Interviewer: What is the target, and which part of it matters here?

Designer: It is a bacterial cupin type-2 domain-containing protein. The site spans several beta strands and neighbouring loops, mixing hydrophobic and polar residues.

Interviewer: The target sequence is: MTAKSGFLGLLLPLAFSSFAAEPVVKITPAGSQAALSGPAQHFTGQVRVDPLFVADDQINASAAYVTFEPGARSAWHTHPAGQRLIVTSGVGLTQQEGQPVRTIRVGDVVSCPPGVKHWHGASAESAMTHLAVTGRVDGKSVSWLEKVTDEQYRAD

The starting design, a 64-residue minibinder with two helices, is: NDSDDENYEIFLRHLRPFYRRQRRKSMRKIRRAIRRGAGLDEVEAILEQLAADVEAAATALQSL

In silico complex, binder last:
């Protein structure tokens, strides 16, 4: 039976078929997937995204490493199914609406509950990389809101 | 609503150039493979990688 994989077939109309044989362990080598830049509409400063895995029927979450240059940050946003951030290098900042800016460091885990307006990014002095694990509801993983102004970013 | 349409336009604005860049890279790889006498299995693998890269980029644009 066919699995619904969104619009993959529409973007690449070549006749690729998934050959679902016996279950095997798959290794996706580090560095084998193309990176992209965070869209300037949803990020301030330079942001690099290194995808890890996409959501599927077995694990309904996606993952990527996201690297923020110093001063770079996301817009305010929410996740309908929540998100986990795990800092892997550098020093980051995060803020829930109505709460103070918080510093996050290597090994910290940020748990972003569904529907909670927040942002995250690097500190002004250090780049920051975090793993993001993002769930989805009805194919949706994020609702982007307004950019974080320089004044909001500096508020301590 | 209007914000869903705006987000879809932003999504397409970023995904299309990414796809075109990756497609150009893949077509160069295919042309080189054909000149080396590569079989269809190598060409298919290059196209499967292109499809995977586009899916990962689309996912990232909708989830970060």
């Amino acid at each position: 039976m066919t699995a619904k994989s969104g619009f993959l077939g529409l973007l690449l109309p070549l006749a690729f078929s998934s050959f679902a044989a016996e279950p095997v362990v798959k290794i996706t080598p580090a560095g084998s997937q193309a990176a992209l830049s965070g869209p300037a509409q949803h990020f301030t400063g330079q942001v690099r995204v290194d995808p890890l895995f996409v959501a599927d029927d077995q694990i309904n979450a996606s993952a990527a490493y996201v690297t923020f240059e110093p001063g770079a940050r996301s817009a305010w946003h929410t996740h309908p199914a929540g998100q986990r951030l795990i800092v892997t290098s550098g020093v980051g900042l995060t803020q829930q609406e109505g709460q103070p800016v918080r510093t996050i460091r290597v090994g910290d885990v940020v748990s972003c509950p569904p529907g909670v307006k927040h942002w995250h990014g690097a500190s002004a002095e250090s780049a920051m990389t975090h793993l993001a694990v993002t769930g989805r509801v009805d194919g949706k993983s994020v609702s982007w809101l307004e950019k974080v102004t320089d004044e909001q970013y500096r508020a301590d | 609503n209007d914000s869903d349409d705006e987000n879809y336009e932003i999504f397409l604005r970023h995904l299309r150039p990414f796809y075109r860049r990756q497609r150009r890279k893949s077509m160069r790889k295919i042309r080189r493979a054909i000149r080396r006498g590569a079989g269809l299995d190598e060409v298919e693998a290059i196209l499967e990688q292109l499809a995977a890269d586009v899916e990962a980029a689309a996912t990232a644009l909708q989830s970060l």

How do they fit together?

Designer: The starting design has no reliable placement on the target. Every structure and outcome here is a computed prediction, not a laboratory measurement.

Interviewer: Sort A to K at binder position 57: stronger binder, weaker binder, or no change?

Designer: Weaker, by prediction. This puts a long, charged side chain in the second helix, but neither version docks convincingly, so contacts cannot explain it.

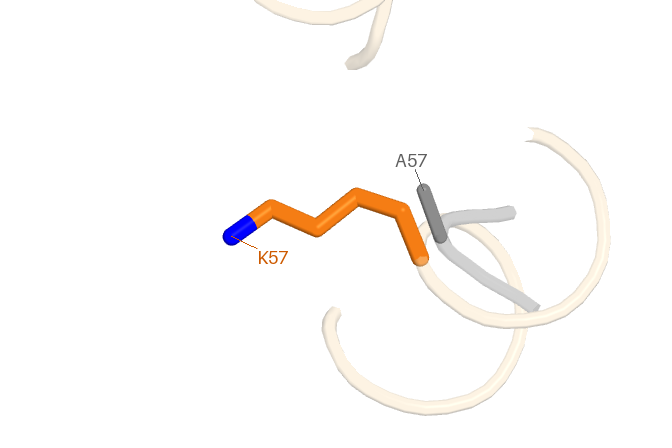
A to K at position 57, with the old binder overlaid on the new pose; old side chains are gray, new ones orange and target residues blue, though none is close enough to appear here. These views use one predicted model apiece and draw its polar contacts as dashes; only those that persist from model to model count as bonds in the text.

Interviewer: Could L to D at position 61 give a tighter hold?

Designer: No, a looser predicted hold. A hydrophobic side chain late in the second helix becomes acidic, and the placement remains uncertain.

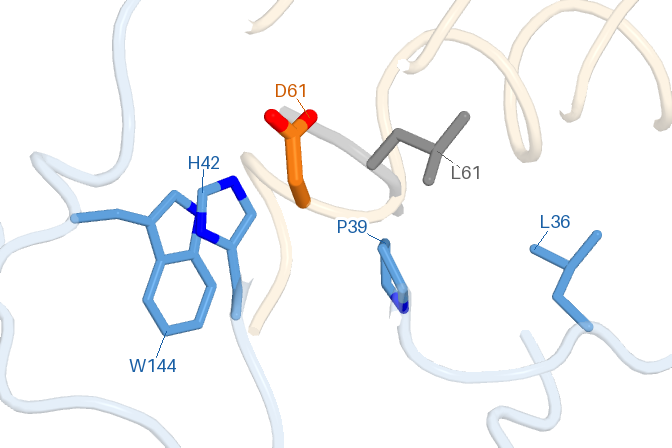
L to D at position 61, with target L36, P39, H42 and W144.

Interviewer: I need something at least as good as the current lead. Does L to G at position 50 with L to M at position 61 clear that bar?

Designer: No, it is predicted to fall short. Glycine may loosen the second helix, but there is no dependable pose, and either mutation could be responsible.

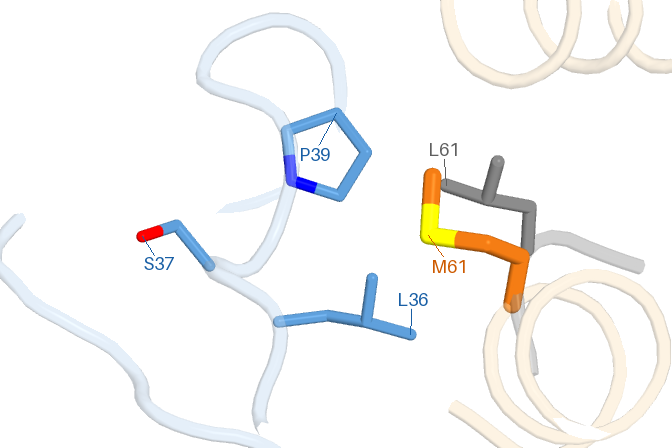
L to M at position 61, with target L36, S37 and P39.

Interviewer: Suppose R to K at position 13 and L to P at position 15 were present. Would the binder be poorer?

Designer: Yes, poorer as modelled. Lysine keeps the charge, while proline could disrupt the first helix. With the docking unresolved, that is only an inference.

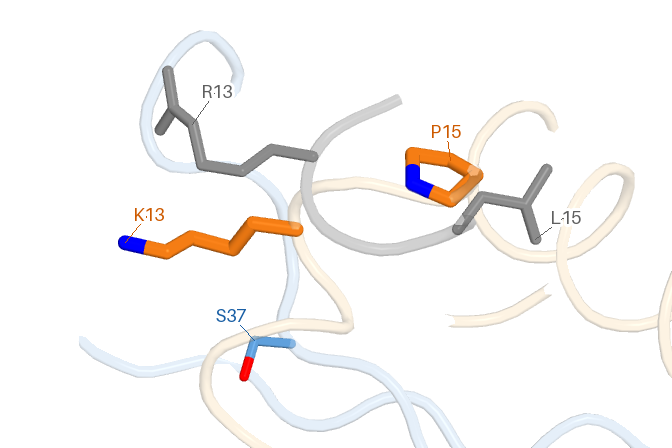
R to K at position 13 and L to P at position 15 near target S37, with the old binder overlaid on the new pose.

Interviewer: Would D to P at position 53 with E to Q at position 55 strengthen the grip?

Designer: No, the predicted grip weakens. The second helix loses two negative charges and gains a possible kink, with no trustworthy contacts to interpret.

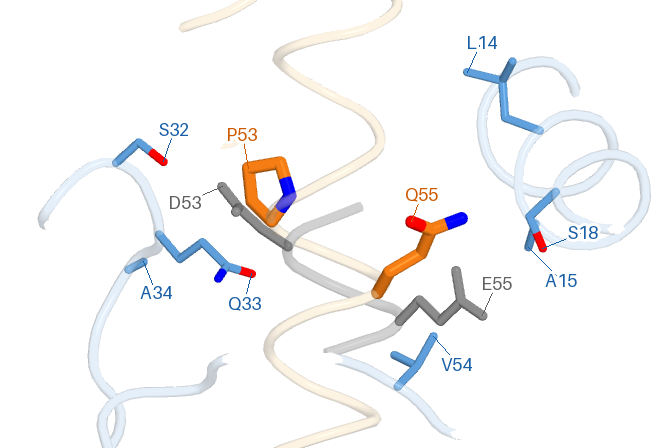
D to P at position 53 and E to Q at position 55, with target residues including Q33, A34 and V54.

Interviewer: Quick question: does V to D at position 54 improve binding?

Designer: No, it is expected to bind worse. Aspartate may disturb packing between the helices, though the pose is still uncertain. The starting design remains the current lead.

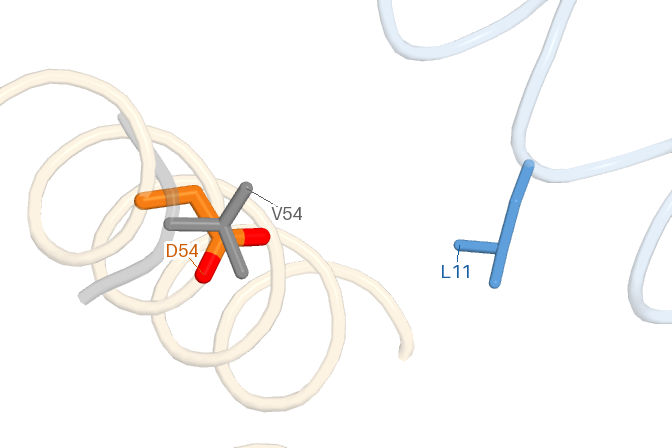
V to D at position 54, with target L11.

Interviewer: Which bin takes S to A at position 26 with L to T at position 64: stronger, weaker or unchanged?

Designer: Stronger in the prediction, making this the current lead. The binder now docks credibly, with its terminal T64 against target F43, V49 and V66. Its A26 makes no consistent target contact but may stabilize the first helix. Neither mutation can take sole credit.

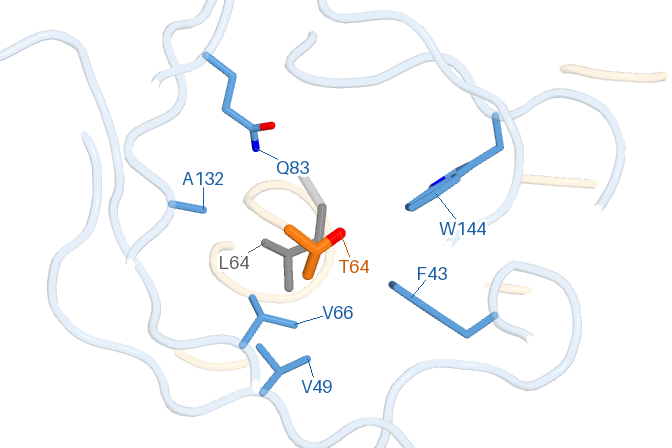
L to T at position 64, with target residues including F43, V49 and V66.

Interviewer: Could I to A at position 10 tighten the hold?

Designer: No, the modelled hold stays similar. Either side chain reaches target Q41 from the first helix, suggesting bulk is dispensable here. The current lead keeps isoleucine.

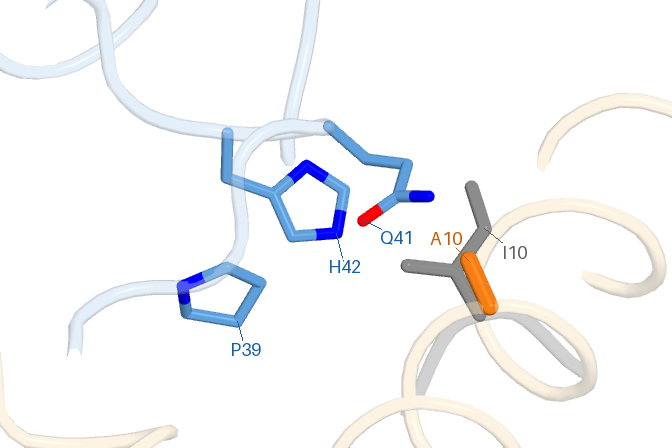
I to A at position 10, with target P39, Q41 and H42.

Interviewer: Does T to A at position 59 at least match the current lead?

Designer: Yes, it is predicted to surpass it, and carries forward. Both residues touch target V54, which binder E55 now meets too, while binder N7 leaves target H42. Small, helix-friendly alanine may let the second helix settle against that valine.

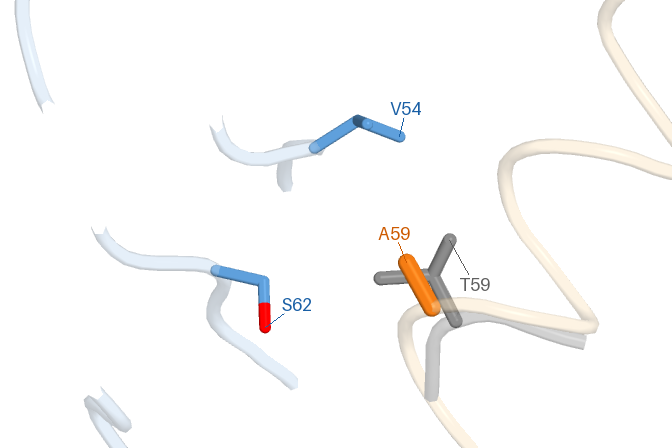
T to A at position 59, with target V54 and S62.

Interviewer: Suppose F to M at position 11 were added. A poorer binder?

Designer: No, a better one by prediction, so it stays. Neither residue steadily touches the target, but binder H14, further along the first helix, gains contact with target S37. Flexible methionine may help indirectly by adjusting that helix's packing.

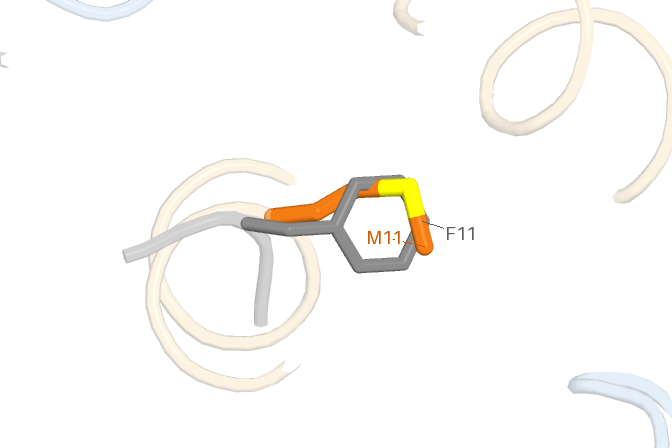
F to M at position 11, with no target residue close enough to draw.

Interviewer: Would A to Y at position 56 strengthen the grip?

Designer: No, the computed grip weakens. Alanine only grazes target Q33, P51 and V54. Tyrosine presses against them and hydrogen-bonds to target Q33 and the L52 backbone. However, binder E55 loses target V54, and binder L61 shifts from target P39 to V49. The ring may displace the second helix, outweighing its own new contacts.

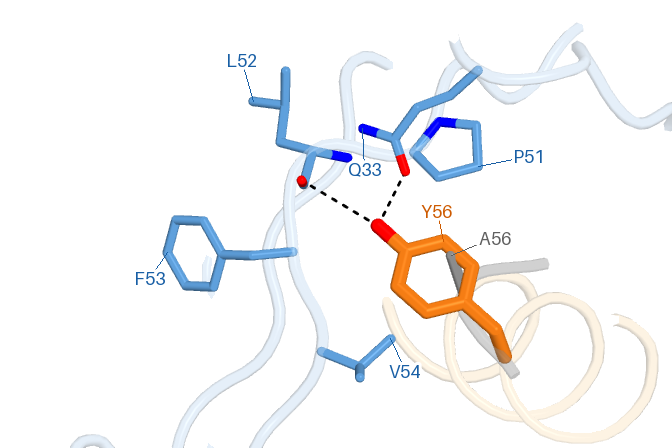
A to Y at position 56, with target Q33, P51, L52, F53 and V54.

Interviewer: Briefly, does N to D at position 7 with Y to R at position 8 improve binding?

Designer: Yes, predicted binding goes up, and both join the current lead. Early in the first helix, D7 keeps asparagine's contact with target W144 and adds a hydrogen bond to its backbone, a natural role for a carboxylate. Binder position 8 has no lasting target contact either way, but could still contribute.

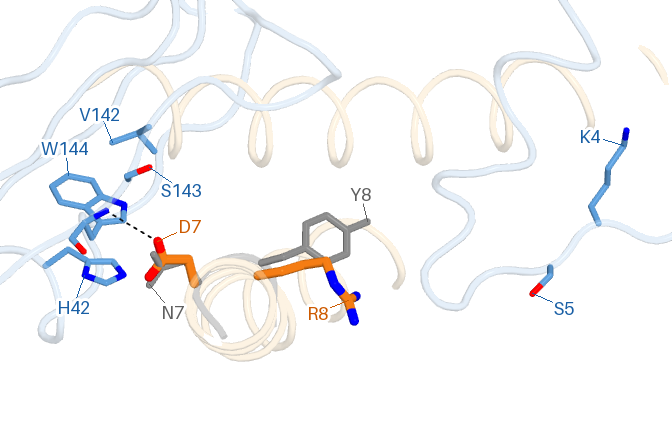
N to D at position 7 and Y to R at position 8, with target residues including H42, S143 and W144.

Interviewer: Sort I to V at position 10 with T to L at position 64: stronger, weaker or unchanged?

Designer: Weaker, as modelled. Valine preserves the contacts with target Q41 and H42. Leucine keeps threonine's partners, reaches target W144 and hydrogen-bonds through its backbone to target Q83, while binder Q62 loses target V142. Extra bulk may shift the tail, though the mutations are not separated.

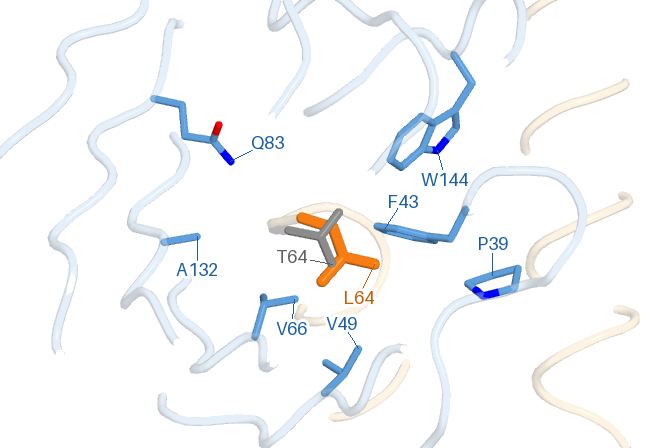
T to L at position 64, with target residues including F43, V49, V66 and W144.

Interviewer: Could T to Q at position 64 give a tighter hold?

Designer: No, a looser one is predicted. Glutamine trades target V49 for W144, and its backbone hydrogen-bonds to target Q83 and H120. A long polar side chain seems ill suited to this hydrophobic patch.

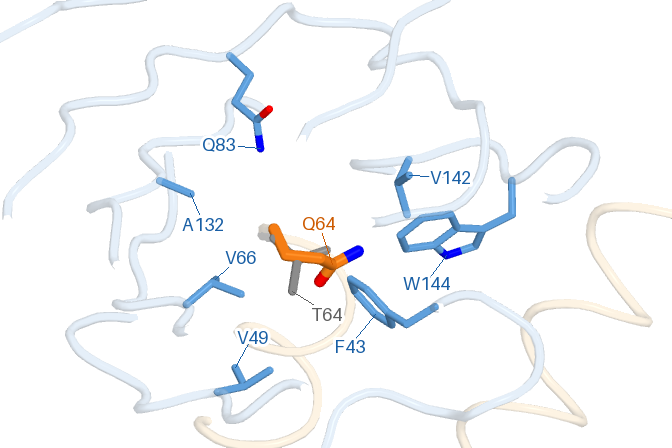
T to Q at position 64, with target residues including F43, V66, Q83 and W144.

Interviewer: Does T to A at position 64 meet the current lead's standard?

Designer: Yes, it matches it in the prediction, though threonine stays. Alanine still touches target F43, V49 and V66, so the hydroxyl appears unnecessary. Binder S63 exchanges its hydrogen bonds to the target's S62 and A132 backbones for others at no evident cost.

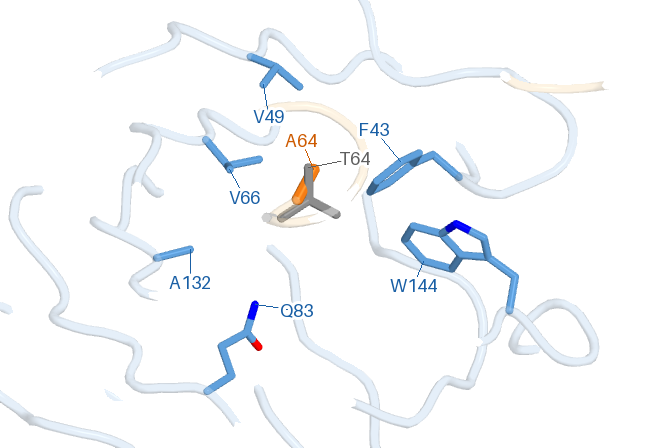
T to A at position 64, with target residues including F43, V49 and V66.

Interviewer: With A to E at position 51, would the binder be poorer?

Designer: No, it is expected to be about as good. Neither side chain consistently reaches the target from this part of the second helix. Alanine stays.

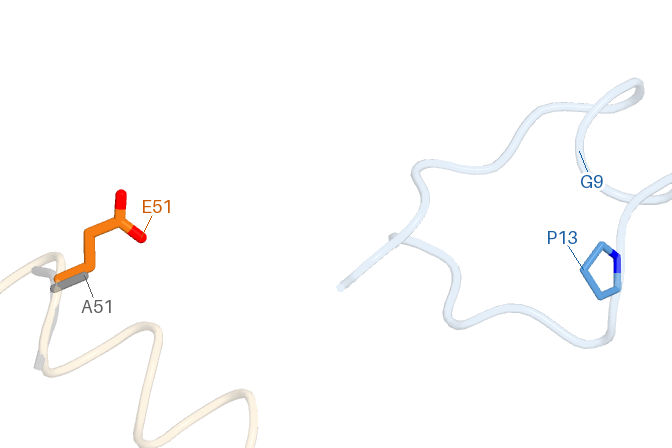
A to E at position 51, with target G9 and P13.

Interviewer: Would Y to S at position 19 firm up the grip?

Designer: No, the predicted grip is far weaker, and the binder no longer docks reliably. Its Y19 has no steady partner on the target, so contacts do not explain this. The ring, on the first helix, may support the binder's own fold.

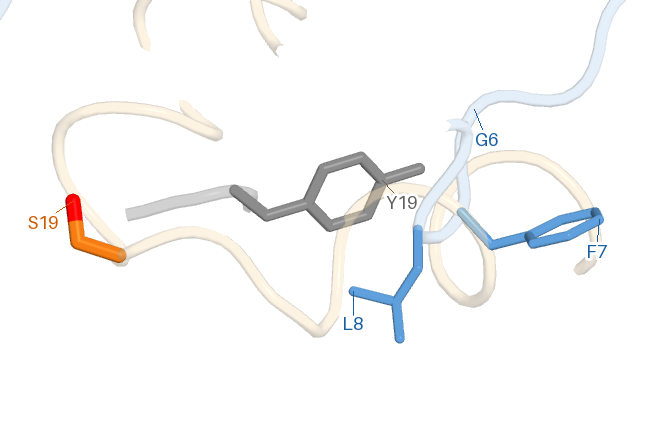
Y to S at position 19, with the variant overlaid on the earlier pose beside target G6, F7 and L8.

Interviewer: Does Q to L at position 62 with T to S at position 64 make it bind better?

Designer: No, worse by prediction. Serine keeps target V66 but loses F43 and V49, and leucine only brushes target V142, where glutamine rests. Binder D7 also loses its hydrogen bond to target W144. The tail seems less well seated, through either mutation or both.

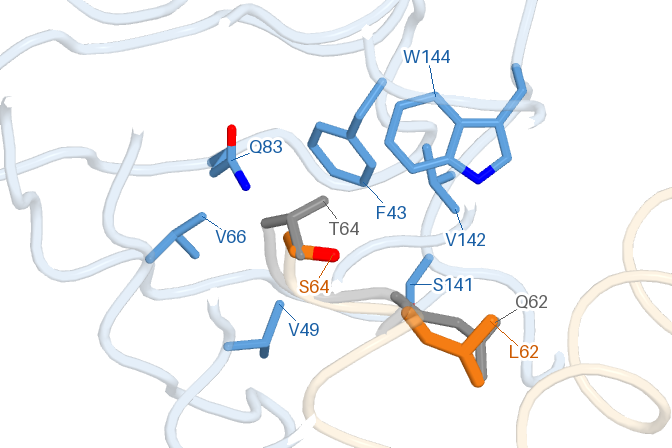
Q to L at position 62 and T to S at position 64, with target residues including F43, V49, V66 and V142.

Interviewer: And Q to L at position 62 alone: stronger, weaker or unchanged?

Designer: Weaker, as computed. Leucine still meets target V142. Binder S63 rearranges, but much as it does harmlessly with alanine at position 64, so the contacts give no clear cause. This end of the second helix may prefer a polar residue.

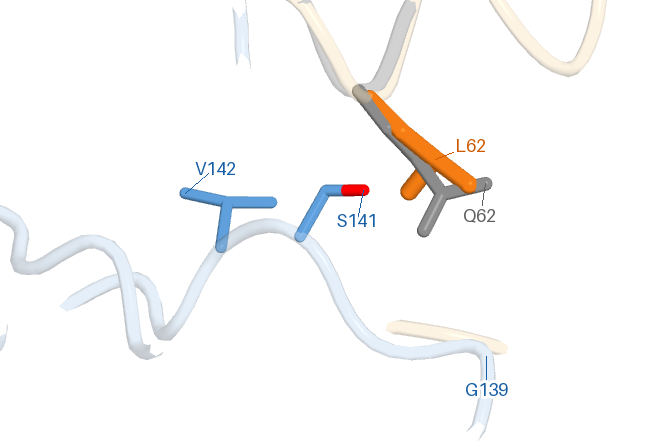
Q to L at position 62, with target G139, S141 and V142.

Interviewer: Which design is best overall?

Designer: The one combining N to D at position 7, Y to R at 8, F to M at 11, S to A at 26, T to A at 59 and L to T at 64. It is predicted to bind far better than the start, with a confidently modelled interface.

Its sequence is: NDSDDEDREIMLRHLRPFYRRQRRKAMRKIRRAIRRGAGLDEVEAILEQLAADVEAAAAALQST

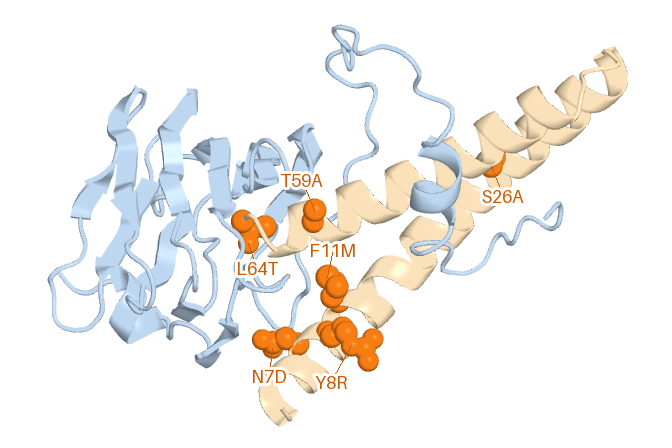
The final complex, with the target pale blue, the binder pale orange and side chains that differ from the start as orange spheres.

Interviewer: What does this target want from a binder?

Designer: The predictions favor a compact, methyl-bearing residue at binder position 64, threonine or alanine, against target F43, V49 and V66. Beside it, binder S63 hydrogen-bonds to the target's strands, and glutamine is preferred to leucine at binder position 62. Along the second helix, they favor alanine at 56 and 59, near target V54, while binder A57, A60 and L61 cover target L36, P39 and P51.

On the first helix, D7 bonds to the target's W144 backbone, and position 10 accepts isoleucine or alanine against target Q41. Binder D4 forms a salt bridge with target K140, binder H14 hydrogen-bonds to target S37, and binder F18 touches target A34, although no variant tests those three.

The predictions argue against bulk at binder position 56, long side chains at 64 and, less certainly, proline or glycine within the helices. They also favor keeping binder Y19, which matters even without a steady contact on the target.